Side-chain recognition between a minibinder and YjhB

The target was YjhB, an ADP-ribose pyrophosphatase of the NUDIX family. Its site comprised strand residues and an adjoining loop and helix, and was faced by a helical minibinder of 84 residues. All structures and binding outcomes described here were computed, not measured.

Target sequence: MGPAPQHHFGVYARIRDADRILLIHKTRGPYTGLLDLPGGSPEPGESWSDTLERELQEELGLHLATVGHFKPFALHVRTTSTGAPINFHHRGVFLDLPRPPTAPSTLVSPDTAGWQWFDTSTDDKTHLSPVVQAVLAL

Starting binder: MALKDFLEFNSEEQIEFLKDMIKQNPEYTSKLNKILELLKKKAKDKKVSESAADFFYKFMTSSSDKEAESAIESFLKELEKEEE

Co-folded model of the target and the binder:
Amino acid sequence: MGPAPQHHFGVYARIRDADRILLIHKTRGPYTGLLDLPGGSPEPGESWSDTLERELQEELGLHLATVGHFKPFALHVRTTSTGAPINFHHRGVFLDLPRPPTAPSTLVSPDTAGWQWFDTSTDDKTHLSPVVQAVLAL
Amino acid sequence: MALKDFLEFNSEEQIEFLKDMIKQNPEYTSKLNKILELLKKKAKDKKVSESAADFFYKFMTSSSDKEAESAIESFLKELEKEEE
């Protein structure tokens, strides 16, 4: 018998500066140790815009207007970042956002140990989360 | 919460969202393509637009494969009824 199915819905930002995207370092969950999009799950009563504004402030210290059209992604992840078997259905929406007017903060949240700009044309893609990989293929 | 966000999609946005869903969900390709064809035909119908938003919400936030499949089948059945 394989692992029991798990399902997760989240709201994410693809923050872009030319060929770079702003990613966070994951510290827990099936993507531990990978670079992932900033974001998270809605709290009760939140719109997607509310969710993104809260998550961007918490993870990056950023205040950005969440203007535009959200696009879906859906993943079926069968192996965690550490190689353990999992049965993980990760669905979500993401929004393209421009370069922020201020640099992200150095604050650390429970879910992240920091951030970096990732250059999609030159940087090593071996440590990108399945979410980033799927979103870049769009 | 998330249903209100889906209700703000116009018909063109719903079709584009569905096209992206099809790319991301190969196990449901046949049924999702049928929904896409029918939704394109009925894009101006407000009742259909509201049903599409409900479908997107149920599918994207489902907590099991059975719930995801039920959302697809329920919406497809509703769209096929309105072909008459």
């Amino acid at each position: 018998m394989g692992p029991a199915p798990q399902h997760h819905f989240g709201v994410y930002a693809r923050i872009r500066d030319a060929d770079r995207i702003l990613l966070i370092h994951k510290t827990r969950g099936p993507y531990t140790g990978l670079l992932d999009l900033p974001g998270g799950s809605p709290e009760p009563g939140e719109s997607w815009s509310d969710t993104l504004e809260r998550e961007l402030q918490e993870e990056l210290g950023l205040h950005l207007a969440t203007v535009g059209h959200f696009k879906p992604f859906a993943l079926h992840v069968r192996t965690t970042s550490t190689g353990a078997p999992i049965n993980f259905h990760h669905r979500g929406v993401f929004l393209d956002l421009p370069r922020p007017p201020t640099a992200p903060s150095t604050l650390v949240s429970p879910d992240t140990a920091g951030w970096q700009w990732f250059d999609t044309s030159t940087d090593d893609k071996t440590h990108l989360s399945p979410v980033v990989q799927a979103v870049l293929a769009l | 919460m998330a249903l209100k966000d889906f209700l703000e999609f116009n018909s063109e946005e719903q079709i584009e969202f569905l096209k992206d869903m099809i790319k991301q969900n190969p196990e449901y390709t046949s049924k999702l393509n049928k929904i896409l064809e029918l939704l394109k035909k009925k894009a101006k119908d407000k009742k259909v637009s509201e049903s599409a938003a409900d479908f997107f919400y149920k599918f994207m936030t489902s907590s099991s494969d059975k719930e995801a499949e039920s959302a697809i089948e329920s919406f497809l059945k509703e769209l096929e009824k309105e072909e008459e």

At the outset, the binder's first helix lay against target S47 and W48, its second against H69 and P72 to A74, and its fourth against F9 and R91. Each mutation was made in the working design, the best binder up to that point, and judged against it.

1. A2→G removed a methyl group from a binder residue that grazed target W48. Predicted binding stayed where it was, and the working design was kept. Glycine still brushed W48. Farther away, new hydrogen bonds to target A74 and H76 may have offset packing lost at P72 and V93.

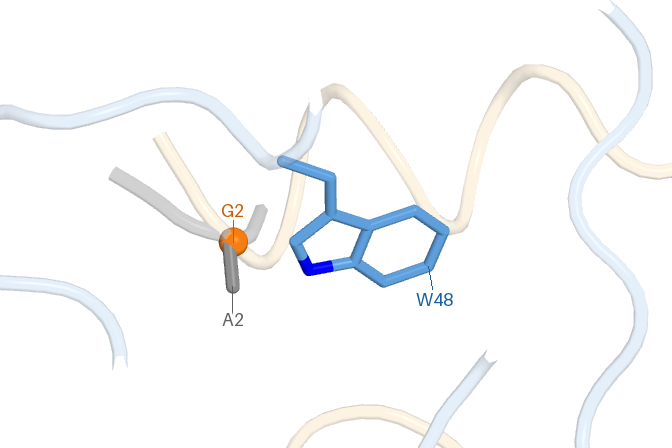
A2→G near target W48, with the old side chain gray, the new one orange and target residues blue. Throughout, dashed lines are the polar contacts of just the one model drawn; the discussion ignores those that don't recur across predictions.

2. E13→Q neutralized a binder glutamate that packed against target H69 and hydrogen-bonded to it. This probably made no difference to modelled binding, and it was not retained. Glutamine kept the packing without the hydrogen bond, suggesting that neither the bond nor the negative charge was essential here.

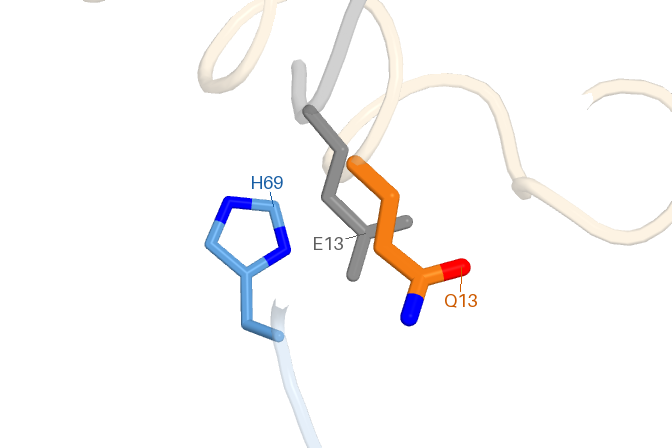
E13→Q beside target H69.

3. M60→K replaced a binder methionine lying against target F9, P72, R91 and G92. The prediction read as a large loss in affinity, and methionine stayed. No reliable bound arrangement emerged, so new contacts could not be assigned. A charged amine would plausibly be costly to bury on this largely nonpolar patch, especially near an arginine.

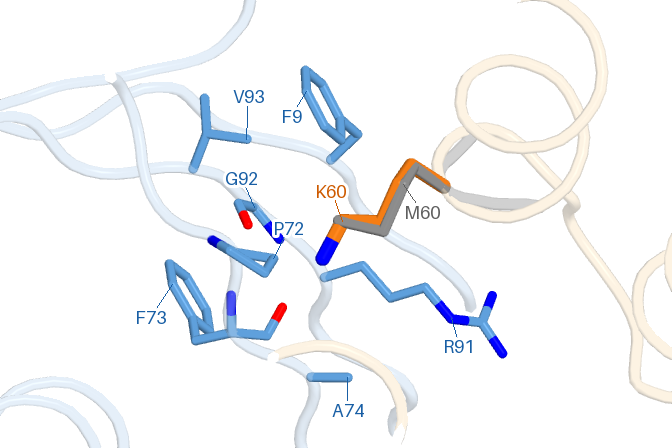
M60→K laid onto the earlier design's pose, with target F9, P72 and R91 among the residues drawn.

4. M60→L exchanged the same methionine for a branched residue. The computed binding call was a large gain, and this became the working design. Leucine kept target F9 and P72 but left R91 and G92. The binder shifted, bringing its own F9 onto P72, F17 onto F73 and Q24 onto L75, while giving up some other packing. A compact, uncharged side chain apparently let the helices seat better.

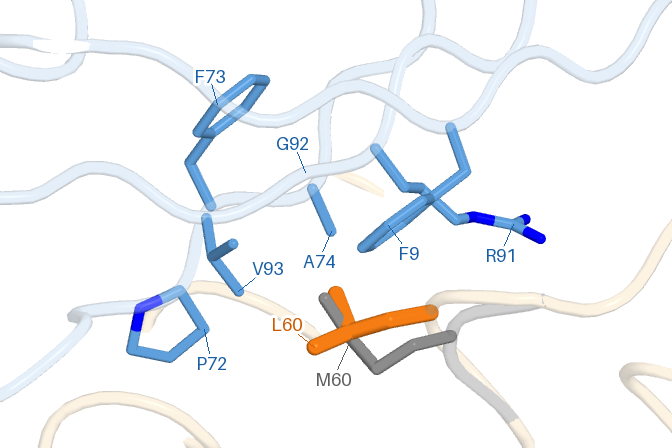
M60→L among target residues including F9, P72 and R91.

5. E12→D shortened an acidic residue in the binder's second helix that had no lasting contact with the target. Expected binding was essentially unchanged, and the mutation was set aside. Aspartate also stayed clear of the target, as might be anticipated for a conservative change outside the interface.

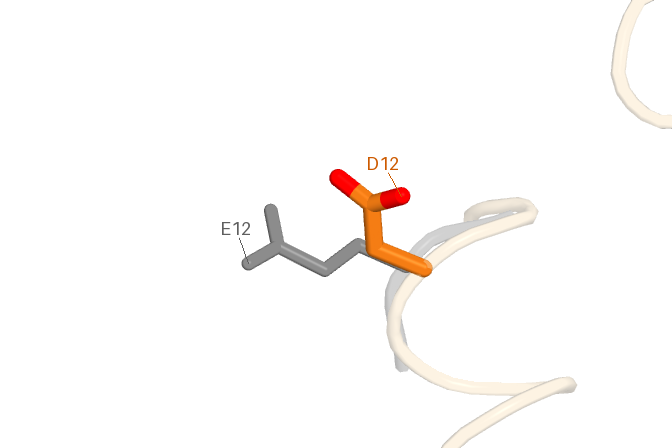
E12→D, with no target residue near enough to be drawn.

6. F6→L replaced a first-helix phenylalanine that by now only skimmed target W48. It probably improved binding, according to the prediction, and was carried forward. Leucine packed against the tryptophan, and the binder shifted again. Binder D5 gained hydrogen bonds to the backbone and side chain of S49 and packed on F70, although the packing gained in design 4 was lost. The smaller side chain may have let the first helix settle more closely.

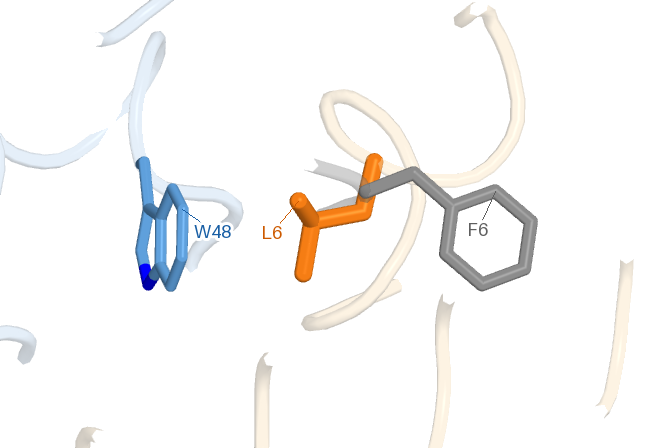
F6→L beside target W48.

7. A2→G was tried in this newer background, where the binder's alanine lightly touched target E46, S47 and W48. The prediction pointed to a loss in affinity, so alanine remained. Glycine made the same faint contacts, but hydrogen bonds from binder D5 to the S49 backbone and from the F59 backbone to R91 disappeared. Added flexibility, harmless in design 1, perhaps mattered once D5 was engaged with S49.

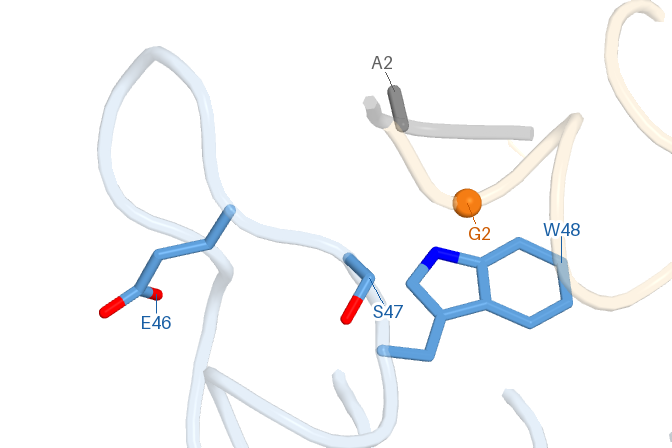
A2→G near target E46, S47 and W48.

8. E13→K reversed the charge of the binder residue that was packed and hydrogen-bonded against target H69. The predicted result was a large loss of binding, and glutamate was kept. Lysine preserved only the packing. Since glutamine had earlier dropped the hydrogen bond without penalty, the likelier problem was positive charge or extra length beside the histidine.

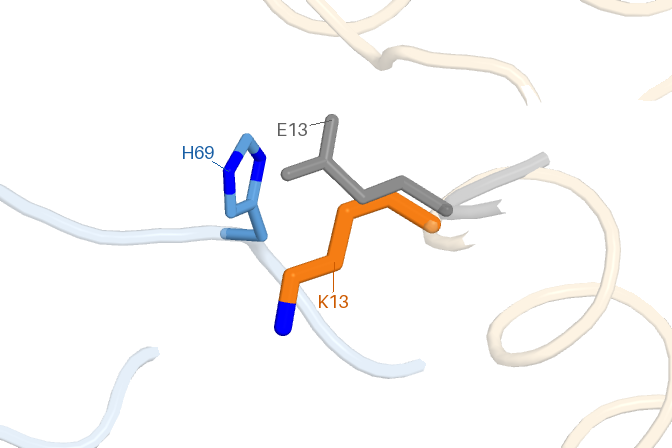
E13→K beside target H69.

9. E8→H altered a first-helix glutamate in marginal contact with target H69. Modelled binding became much worse, and the mutation was discarded. Histidine made no persistent contact, binder D5 lost its hydrogen bonds to S49, and E13 no longer packed on H69. The old residue's slight contact did not explain so large an effect, though its charge may have helped position the helix.

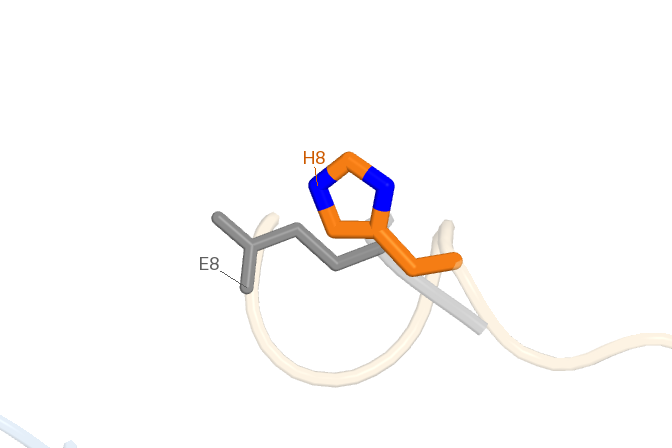
E8→H, with no target residue close enough to appear.

10. M1→S changed the binder's first residue, which brushed target G45 and S47. This probably strengthened binding in the model, and it joined the working design. Serine only grazed S47, while binder L60 gained packing against W48. A small polar terminus may have eased the fit, but the local contacts offered no clear explanation.

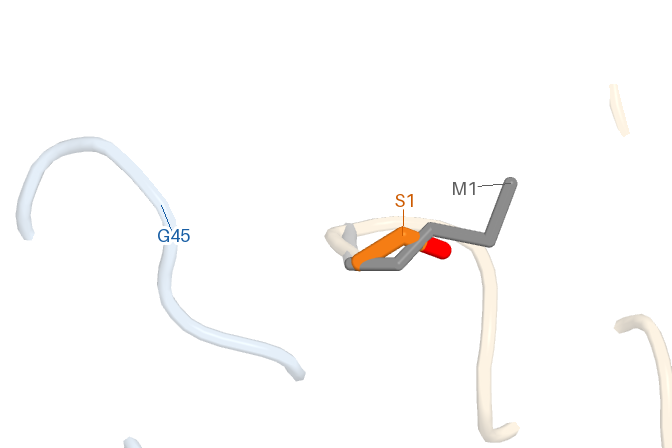
M1→S near target G45.

11. D20→V substituted a nonpolar residue for a second-helix aspartate that rested on target P72. The computed reading was a steep fall in affinity, and aspartate was retained. Valine packed on L138 instead, while binder K4 left S47 and D5 lost its packing and backbone hydrogen bond at S49. The new hydrophobic contact seemed to come at the expense of the first helix's seating.

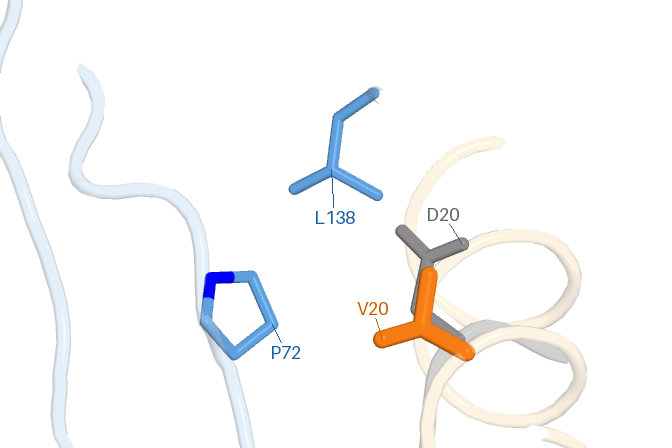
D20→V with target P72 and L138, the old binder laid onto the new pose.

12. F59→Y added a hydroxyl to a binder residue that packed on target R91 and hydrogen-bonded to it through the backbone. The predicted call was a loss, leaving the working design unchanged. Tyrosine kept the packing but not the hydrogen bond, and binder D5 lost its bonds to S49. Accommodating the hydroxyl may have nudged the binder out of position.

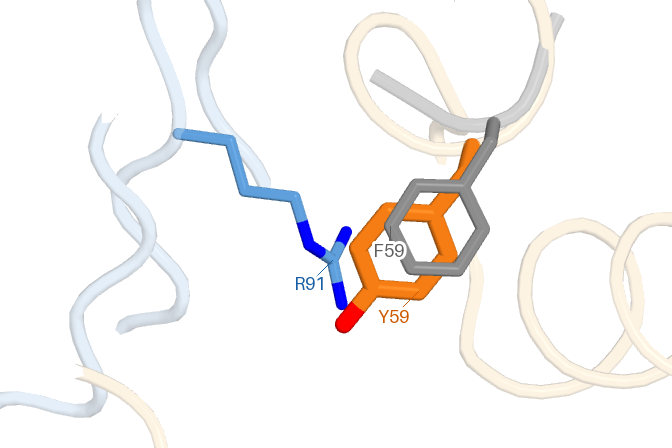
F59→Y against target R91.

13. S63→K lengthened a binder loop residue whose backbone hydrogen-bonded to target H7. Binding was predicted to remain about the same, and serine stayed. Lysine only brushed H7, which suggested that this peripheral hydrogen bond contributed little.

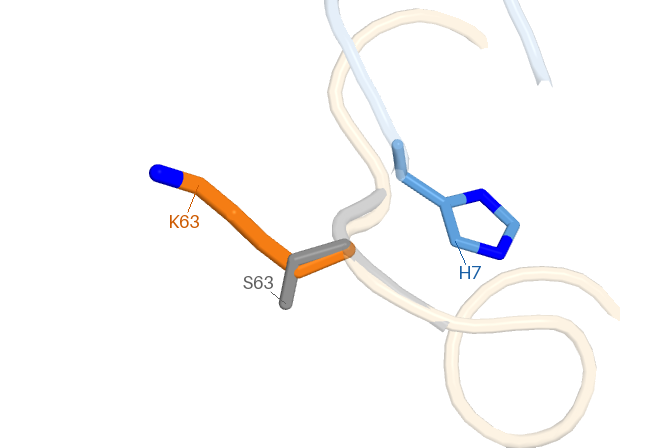
S63→K beside target H7.

14. S62→A removed the hydroxyl from a binder loop serine that hydrogen-bonded to target R91. It probably had no real effect on computed binding and was not adopted. Alanine made only light contact with H7 and R91, and the F59 backbone bond to R91 also vanished. These polar links appeared dispensable, perhaps because water could satisfy the arginine equally well.

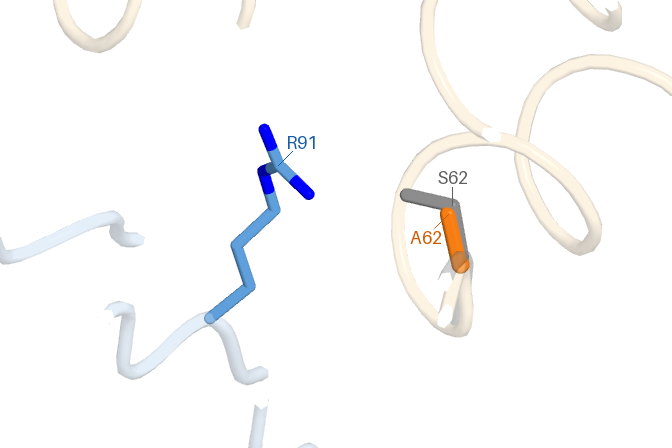
S62→A beside target R91.

15. K4→L replaced a first-helix lysine that packed against target S47. The model indicated a large drop in affinity, so lysine was kept. Leucine made no stable contact, binder D5 loosened at S49, and L60 left W48. Lysine's long chain and charged tip presumably suited this polar edge, near target E46, better than a branched hydrocarbon.

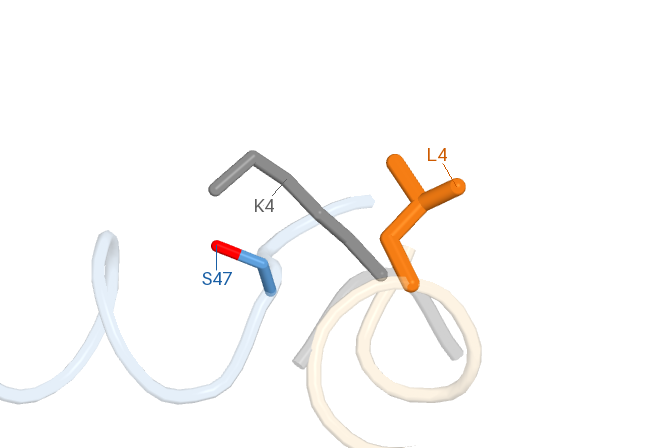
K4→L near target S47.

16. F9→L removed the aromatic ring from the binder's own F9, a loop residue packed against target H69. The computed verdict was a large loss of binding, and phenylalanine remained. Leucine still reached H69, but binder K4 left S47 and D5 lost part of its hold on S49. The ring may have braced the first helix in a way leucine could not.

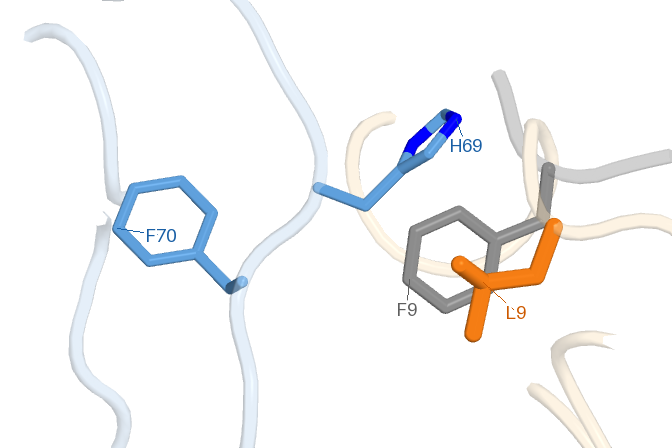
Binder F9→L beside target H69 and F70.

17. E83→A trimmed a glutamate near the binder's C-terminus that had no sustained target contact. Predicted binding held steady, and the working design stood. Alanine likewise made no contact, consistent with a position that played no part in recognition.

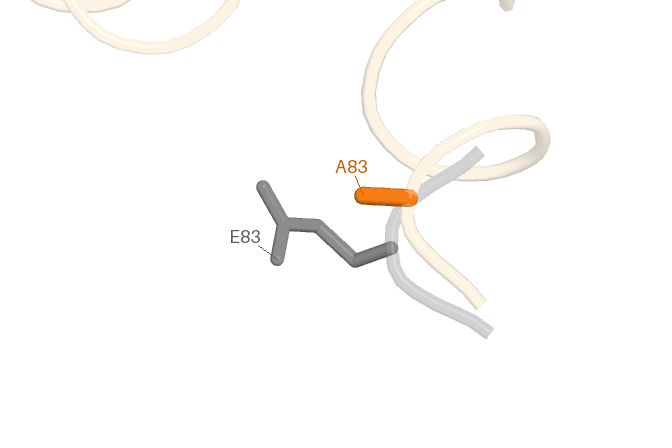
E83→A, with no target residue within drawing range.

18. D5→Q changed the binder aspartate that hydrogen-bonded to the backbone of target W48 and S49 and to the S49 side chain, while packing on W48, S49 and F70. It probably impaired binding severely, by the model's estimate, and was dropped. Glutamine packed on W48 and F70 but formed none of those bonds, and binder F17 left F70 and K71. A short carboxylate is well suited to capping the exposed backbone amides at the start of a helix, and the longer, neutral side chain apparently could not substitute.

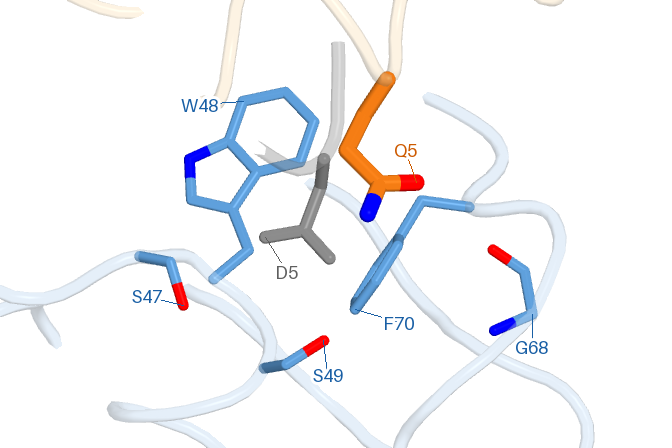
D5→Q among target S47, W48, S49, G68 and F70.

19. Q24→G removed a second-helix side chain that hydrogen-bonded to the backbone of target P72, F73 and A74 and packed on F73. The forecast was a large loss in affinity, and glutamine was retained. The binder shifted, with glycine making a backbone-to-backbone hydrogen bond to H76 while D5 lost its bonds to the backbone of W48 and S49. Glutamine's amide, both donor and acceptor, had probably held the binder in register along the strand.

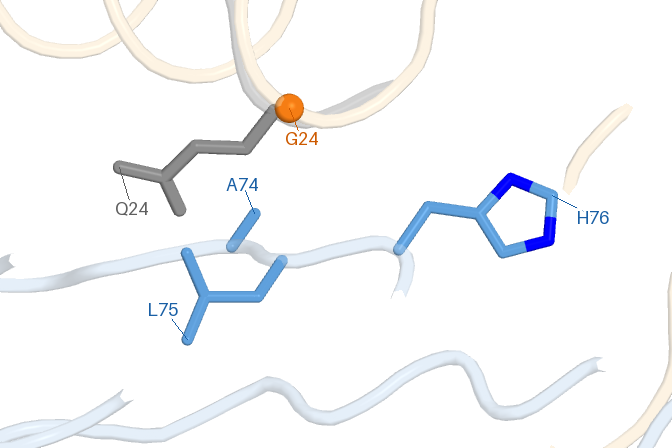
Q24→G with target A74, L75 and H76, the old binder laid onto the new pose.

The best binder overall was design 10, carrying M1→S, F6→L and M60→L. It was predicted to bind far better than the starting design, and its interface was modelled with confidence.

Final binder: SALKDLLEFNSEEQIEFLKDMIKQNPEYTSKLNKILELLKKKAKDKKVSESAADFFYKFLTSSSDKEAESAIESFLKELEKEEE

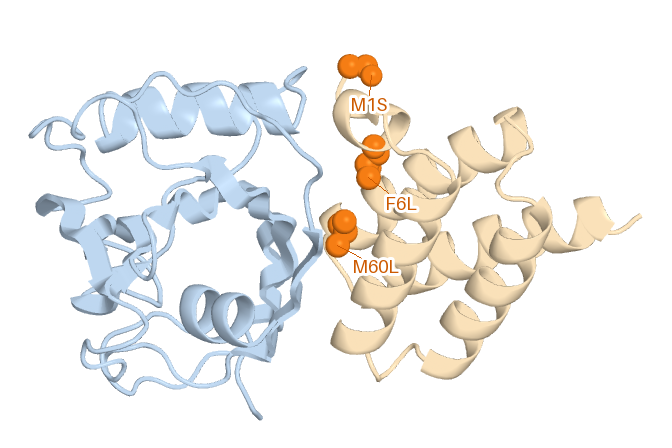
The final complex, with the target pale blue, the binder pale orange and side chains that differ from the start as orange spheres.

For this target, the predictions favored a nonpolar center held between polar anchors. Leucines at binder positions 6 and 60 packed on target W48, with L60 also covering target F9, while F17 and M21, never varied, lay on P72. The anchors were an aspartate at position 5, bonded to W48 and S49, and a glutamine at 24, bonded to the backbone of P72 to A74. Loss of the D5 bond to the S49 backbone accompanied most predicted declines, even after distant mutations.

Around this center, the predictions preferred phenylalanine at binder positions 9 and 59, lysine at 4, glutamate at 8, aspartate at 20 and a small serine at 1. Positions 12, 62, 63 and 83 tolerated the changes tried. The features to avoid were lysine at 13 or 60, branched nonpolar replacements at 4 or 20, and glycine at 24 or, once the first helix was seated, at 2.